Scientist: The target is an SH3b domain-containing protein from Aureibaculum: MKKQIIVLIAVLFSATCSYSQSCPFTSLKVYLIDDGTETNIRATPNGKIVLKLNHEQDYYTVELLALKKEWFKIKTIISIEANDINIPGDIGWIHRSVIGASTRKDVKLLDAPINGTFVGTIEQETGVSVLDVCSDWVKVEFNGSIGWIASEWLCGNPVTTCP

The starting binder is a nanobody, numbered sequentially like the target: QVQLVESGGGLVQAGGSLRLSCAASGFTFSKYVSYWYRQAPGKEREWVAAISPRGSYTRYADSVKGRFTISRDNAKNTVYLQMNSLKPEDTAVYYCNVRRFTREDLFLEYWGQGTQVTVSA

Structure prediction before any mutation:
Amino acid sequence: MKKQIIVLIAVLFSATCSYSQSCPFTSLKVYLIDDGTETNIRATPNGKIVLKLNHEQDYYTVELLALKKEWFKIKTIISIEANDINIPGDIGWIHRSVIGASTRKDVKLLDAPINGTFVGTIEQETGVSVLDVCSDWVKVEFNGSIGWIASEWLCGNPVTTCP
Amino acid sequence: QVQLVESGGGLVQAGGSLRLSCAASGFTFSKYVSYWYRQAPGKEREWVAAISPRGSYTRYADSVKGRFTISRDNAKNTVYLQMNSLKPEDTAVYYCNVRRFTREDLFLEYWGQGTQVTVSA
């Protein structure tokens, strides 16, 4: 009966941690996915809309700076058919569900950054959803598979193959 | 039904010119990035050129830059490849390709059947 008391003490300590640390990265160039509606750029995560982007006959690239929950901090919106688009306040926030990139080569998908275990292969020139970024590694989704690719193998230009 | 139909291929002597066309039907062509690819027998398919939906942004593989020009006419649902100063190493089947990135289809892509270009010495 003495062994049952020790197990209960260890479980209670982890419940007090309310903050998670994000994995830092400097920046990542990506493109926007058309979800059937205009893309909203917000002043804060899930906050006030400050800009709307139309996808009828254009594509857009952005530079990802950080992730907070479901929201990427961005700058440098470029219309492929035109040029720079000014974000009021120079910084915006966008939901991660509309972030895409394409593979430059056949790449290995890993279950963790750096020293992860092989999950599968994604062919070159394949579009993927971007879910997270950690240092030089990008968490992606393709056909229900989730894993990590080194950022050097991703292309943020929706037109070129980044040769 | 979706179709991409290439035409304009054939046999030409080195230094000559050809103009390829790719006619699109069954989808909203003007929303798509359009591409030309080529594949020689026993080799991997390689990218040749790309053009944005409204045509204002174009890019070329280094091997064809300055000799090939991609263009599009959205009113005719057609993309073109003007090939000048052709070389024997340009011999390949040329494919039309279009791409669109949507949340529903994440990476939506169509291919044509290809057209043969043969450049003799």

Colleague: All structures and binding effects here are computed, not measured.

Scientist: Round one changes Phe107 to Met in the binder's CDR3. Which binds more strongly, the variant or the starting baseline?

Colleague: Neither; they look equivalent in the prediction. Phe lies against the target's Thr126 and Gly127, while flexible Met rests on neighbouring Glu125. One contact seems to replace the other, and Phe stays.

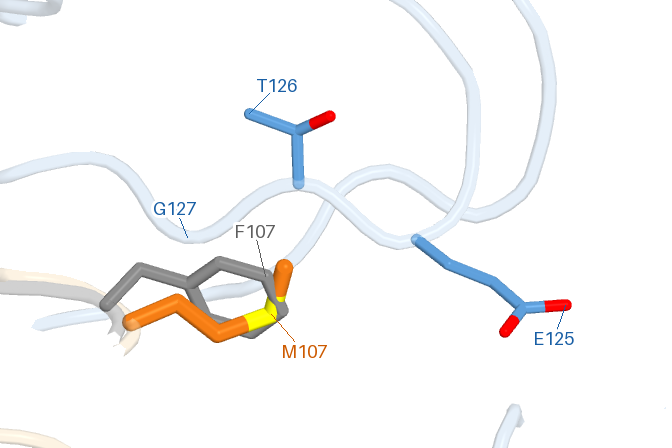
Phe107 to Met near target Glu125, Thr126 and Gly127, with the old side chain gray, the new one orange and target residues blue. Only one of the repeated predictions is pictured each time, with dashes for its possible hydrogen bonds; the text follows the consensus of the predictions, so the two can differ.

Scientist: Would Ser30 to Arg, in CDR1, be a step backward?

Colleague: No, the prediction is more like standing still. Ser only grazes the target's Gln57; Arg packs there and forms a salt bridge with target Glu56. Exposed charge pairs often gain little over contact with water, which may apply here. Ser stays.

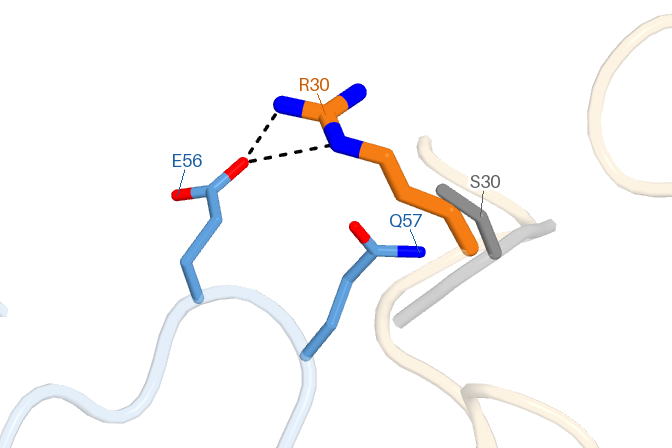
Ser30 to Arg beside target Glu56 and Gln57.

Scientist: Is binding preserved, improved or reduced by combining Tyr32 to Met in CDR1 with Arg54 to Asn and Tyr57 to Leu in CDR2?

Colleague: Greatly reduced in the prediction, with no reliable bound arrangement. In the baseline, Tyr32 just brushes target Tyr59, and Arg54 engages target Gln57, Asp58 and Glu81. Tyr57 covers the target's Ile80, Val159 and Thr160 and hydrogen bonds to its Asn157. We cannot single out a culprit, and all three substitutions are dropped.

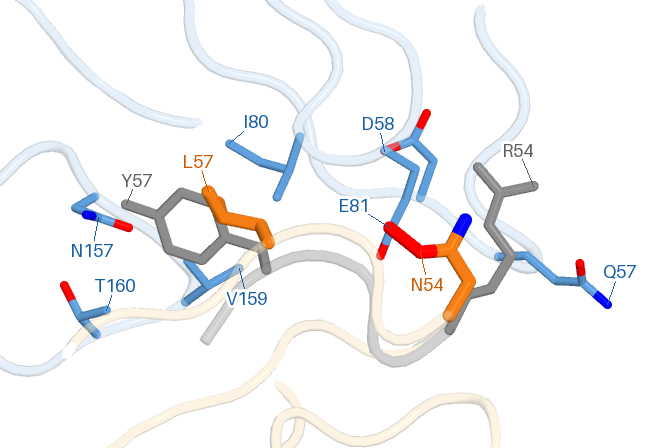
Tyr57 to Leu and Arg54 to Asn, with target Gln57, Asp58, Ile80, Glu81, Asn157, Val159 and Thr160.

Scientist: Is Tyr57 to Phe, together with Phe101 to Leu and Arg103 to Tyr in CDR3, likely to strengthen binding?

Colleague: No, it probably weakens it greatly, and the modelled placement is again uncertain. Phe57 lacks the hydroxyl for bonding to target Asn157. Leu101 removes a ring that sits against target Tyr31, Tyr59 and Pro158, and Tyr103 replaces an Arg that hydrogen bonds to target Ser97. Any of these could matter; none is kept.

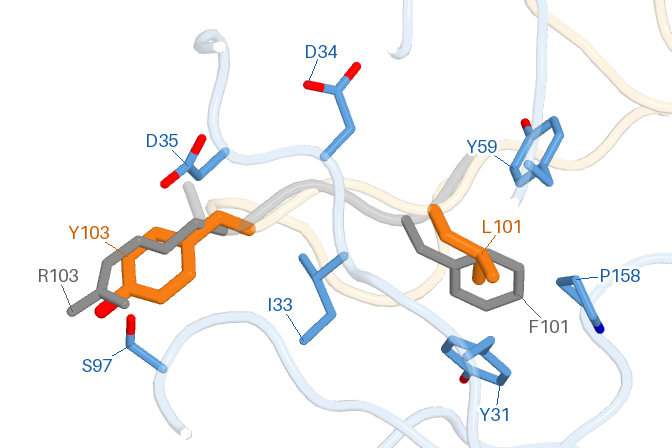
Phe101 to Leu and Arg103 to Tyr among target Tyr31, Ile33, Asp34, Asp35, Tyr59, Ser97 and Pro158.

Scientist: How would you characterise the impact of Arg54 to Gly on the bound state?

Colleague: It is predicted to be stabilised, so this becomes the baseline. Gly gives up Arg's contacts with target Gln57 and its salt bridge to target Asp58, but keeps the backbone hydrogen bond to target Glu81. Elsewhere, binder Phe101 gains contact with target Ile33 and Val128. Perhaps the loops settle differently; the Arg side chain appears dispensable.

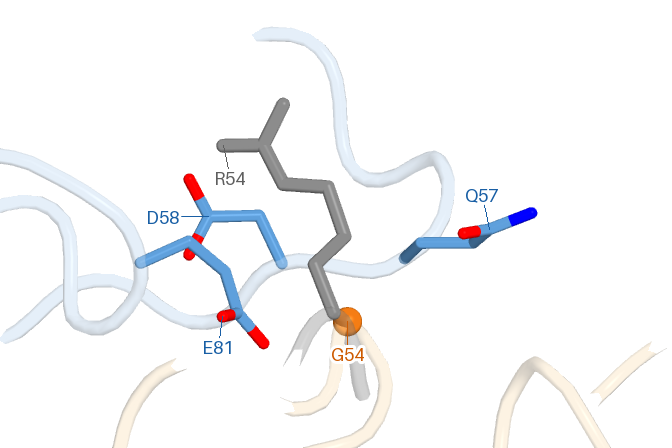
Arg54 to Gly near target Gln57, Asp58 and Glu81.

Scientist: Rank Val33 to Ile, in the binder's CDR1, against that baseline.

Colleague: The baseline is predicted to bind far more strongly, and it stays. Val touches the target's Tyr59 and Val159, and the larger Ile adds Pro158, while binder Phe101 loses its newly gained contacts. The extra bulk may fit poorly with these particular neighbouring loops, though the contacts hardly explain so large a drop.

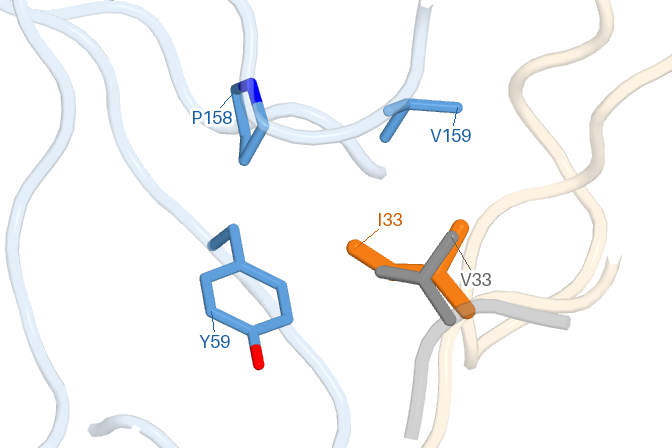
Val33 to Ile against target Tyr59, Pro158 and Val159.

Scientist: Would Phe107 to Met be a step backward with Gly54 in place?

Colleague: Yes, predicted binding worsens. Met now only skims target Glu125, Thr126 and Gly127, and the binder's framework Tyr37 stops packing on Glu125. The ring's contacts seem to go unreplaced, so Phe remains.

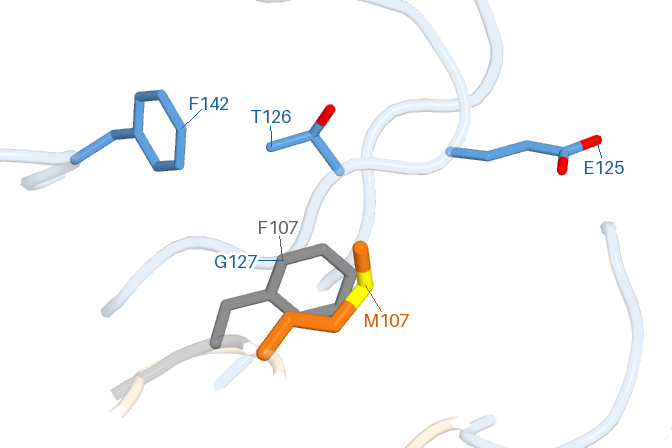
Phe107 to Met with target Glu125, Thr126, Gly127 and Phe142.

Scientist: Does Pro53 to Asn, in CDR2, preserve, improve or reduce binding?

Colleague: It reduces it, by the prediction. Asn keeps Pro's contacts with target Gln57 and Tyr59 and adds a backbone hydrogen bond to target Glu81, but binder Trp47 loses contact with target Pro163. A polar amide may suit the spot beside Tyr59's ring less than a nonpolar side chain does. Pro stays.

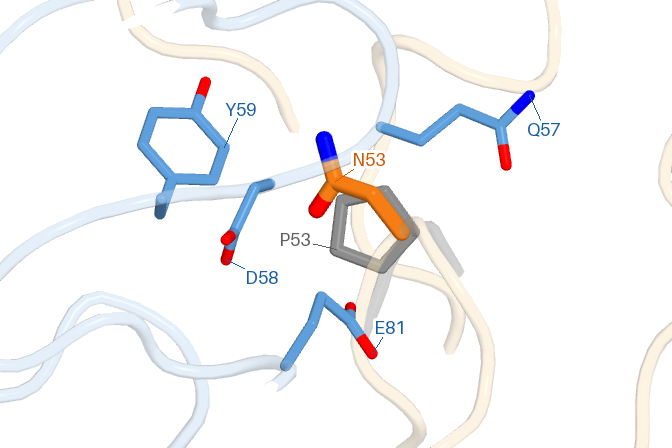
Pro53 to Asn beside target Gln57, Asp58, Tyr59 and Glu81.

Scientist: Is Tyr57 to Asn likely to strengthen binding?

Colleague: No, a large loss is expected, and it is discarded. Asn hydrogen bonds to the backbone of target Ile80, but loses Tyr's packing on Ile80, Val159 and Thr160 and the bond to target Asn157. A small polar group probably cannot cover this largely nonpolar patch.

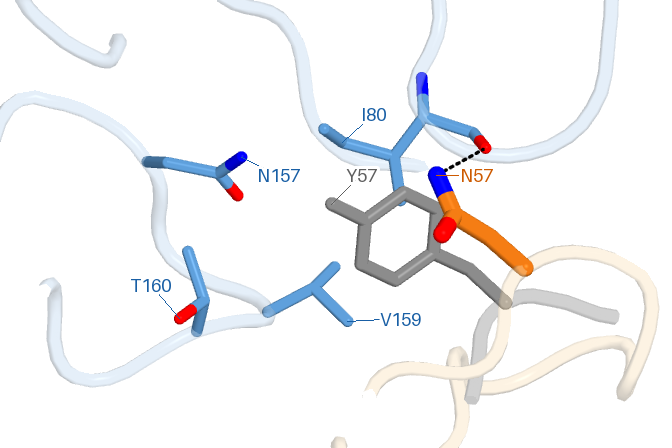
Tyr57 to Asn near target Ile80, Asn157, Val159 and Thr160.

Scientist: What does Ser52 to Asn, also in CDR2, do to the bound state?

Colleague: It is heavily destabilised in the prediction, with no trustworthy placement. Ser hydrogen bonds to target Glu81. Asn can donate hydrogen bonds too, so I suspect size or geometry is the problem. Ser stays.

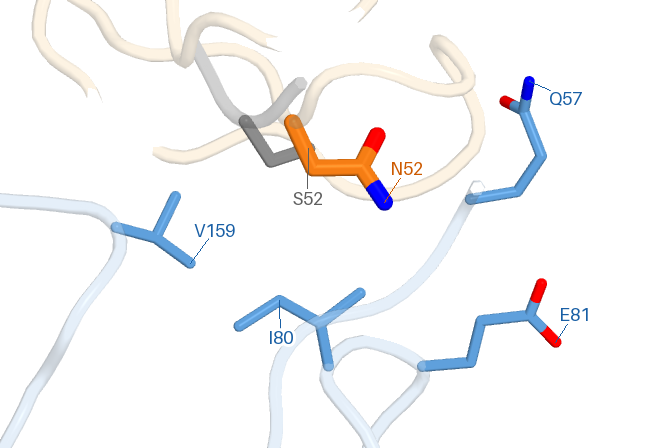
Ser52 to Asn with target Gln57, Ile80, Glu81 and Val159.

Scientist: Which binds more strongly, Tyr57 to Lys or the baseline?

Colleague: The baseline, by a wide predicted margin, so Tyr is retained. Lys hardly reaches target Ile80, Glu81 and Val159, and binder Val33 and Tyr35 also lose their hold on Val159. A flexible, charged chain seems a poor replacement for the broad ring.

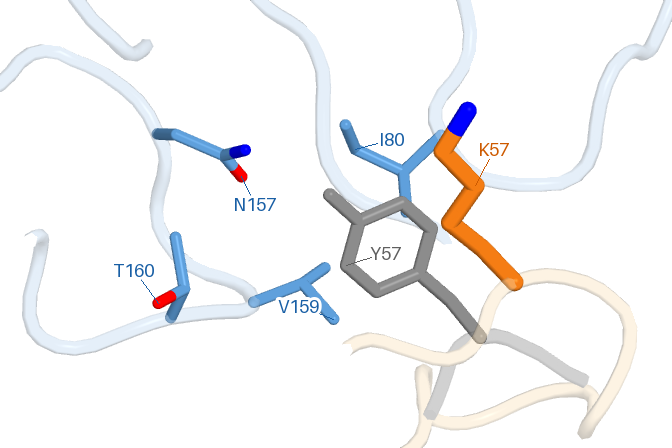
Tyr57 to Lys near target Ile80, Asn157, Val159 and Thr160.

Scientist: Would Ser52 to Arg be a step backward?

Colleague: Yes, predicted binding worsens sharply, and no dependable complex emerges. Arg could in principle pair with Ser's partner, target Glu81, but as with Asn, there may be too little room. We keep Ser.

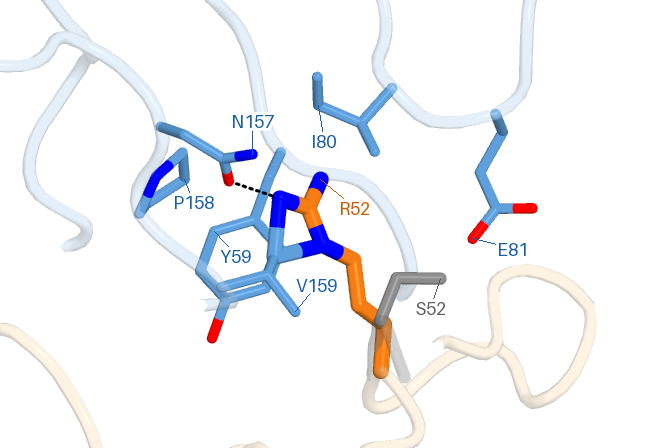
Ser52 to Arg among target Tyr59, Ile80, Glu81, Asn157, Pro158 and Val159.

Scientist: Is binding preserved, improved or reduced with Val33 to Ile, Pro53 to Leu and Gly54 to Arg together?

Colleague: Improved in the prediction, and all three enter the baseline. Binder Ile33 again adds target Pro158. Leu53 keeps Pro's contacts, extends to target Asp58 and bonds through its backbone to target Glu81. Arg54 regains target Gln57, without the salt bridge. Since Ile alone fares badly, its effect seems to depend on its neighbours, and no single substitution can take the credit.

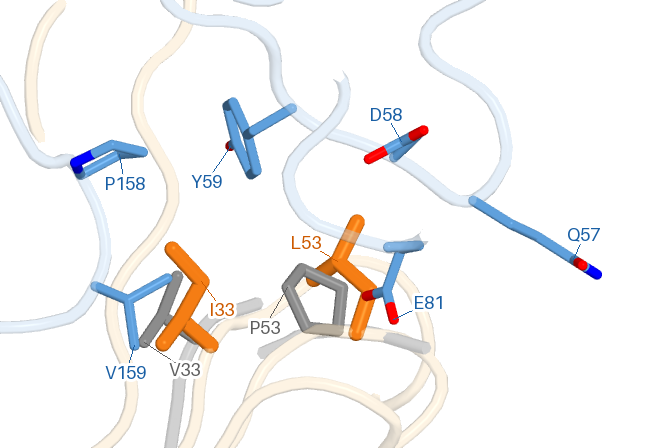
Pro53 to Leu and Val33 to Ile with target Gln57, Asp58, Tyr59, Glu81, Pro158 and Val159.

Scientist: On this baseline, is Phe107 to Met likely to strengthen binding?

Colleague: Yes, likely, and it is carried forward. Met trades target Thr126 and Gly127 for Glu125, and binder Ser56 gains packing against target Glu81. The same local trade is neutral in round one, so it doesn't explain the gain by itself. Met's value apparently depends on the rest of the binder.

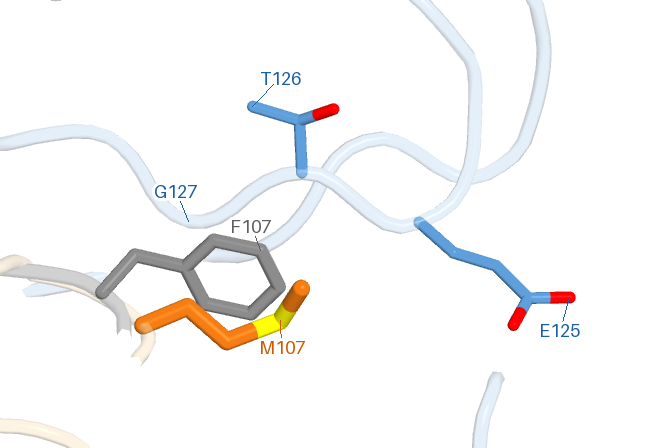
Phe107 to Met beside target Glu125, Thr126 and Gly127.

Scientist: How would you characterise the impact of the binder's Ile33 to His?

Colleague: The modelled bound state is strongly destabilised, so Ile stays. His keeps contact with target Tyr59, Pro158 and Val159 and hydrogen bonds to Pro158's backbone. However, binder Tyr35 loses its own bond to that backbone, and binder Ala50 leaves Val159. A polar ring may disrupt this snug, nonpolar site.

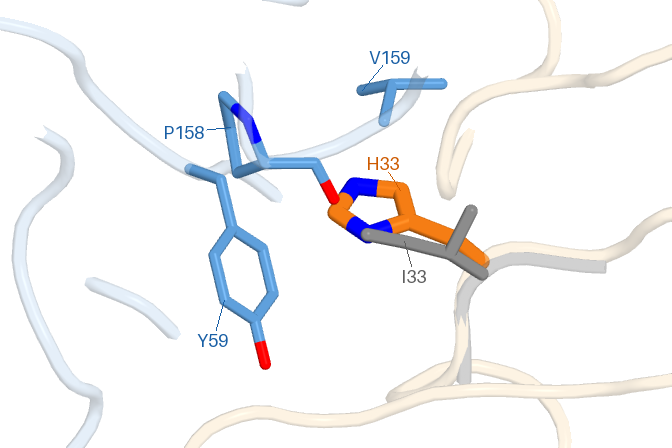
Ile33 to His against target Tyr59, Pro158 and Val159.

Scientist: Rank Arg54 to Leu against the baseline.

Colleague: They look equivalent computationally, and Arg stays. Leu loses the hydrogen bond to target Gln57's backbone but still packs on Gln57 and Glu81. Like Gly, it keeps the backbone bond to Glu81, suggesting that this position needs no positive charge.

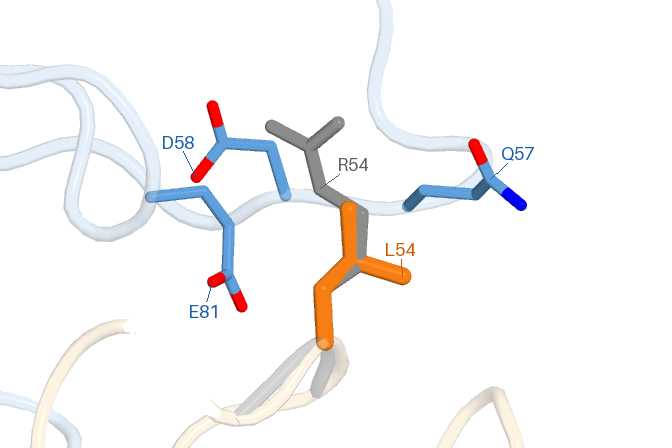
Arg54 to Leu near target Gln57, Asp58 and Glu81.

Scientist: Which design is best overall?

Colleague: The one carrying Val33 to Ile, Pro53 to Leu and Phe107 to Met, with position 54 back at Arg. It is predicted to bind far better than the start, with a confidently modelled interface: QVQLVESGGGLVQAGGSLRLSCAASGFTFSKYISYWYRQAPGKEREWVAAISLRGSYTRYADSVKGRFTISRDNAKNTVYLQMNSLKPEDTAVYYCNVRRFTREDLMLEYWGQGTQVTVSA

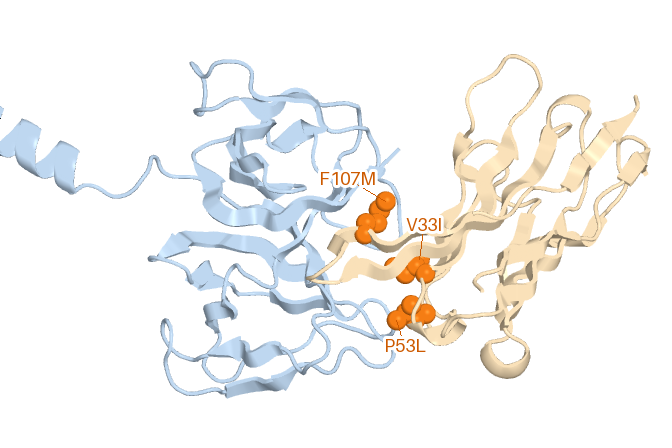
The final complex, with the target pale blue, the binder pale orange and side chains that differ from the start as orange spheres.

Scientist: So what does this target want from a binder?

Colleague: The predictions favor nonpolar cover for the target's Tyr59, Ile80, Pro158 and Val159. On the binder, that means Tyr at 57, a nonpolar residue at 53, and Val at 33, or Ile alongside Leu53 and Arg54. They also favor small Ser52 bonding to target Glu81, supported by Ser56 and the CDR2 backbone.

Binder Phe101 and Arg103 make extensive contacts but are never changed individually. Binder Tyr35 holds the backbone of target Pro158 and Val159, while the binder's Lys31, Arg99 and Arg100 pair with target Glu56, Glu125 and Asp34; these are untested. Position 54 is tolerant, and Met107 helps only in context.

The predictions argue against enlarging binder residue 52 or placing Asn or Lys at 57, His at 33 or Asn at 53. An added hydrogen bond or salt bridge alone is no reason to expect tighter binding.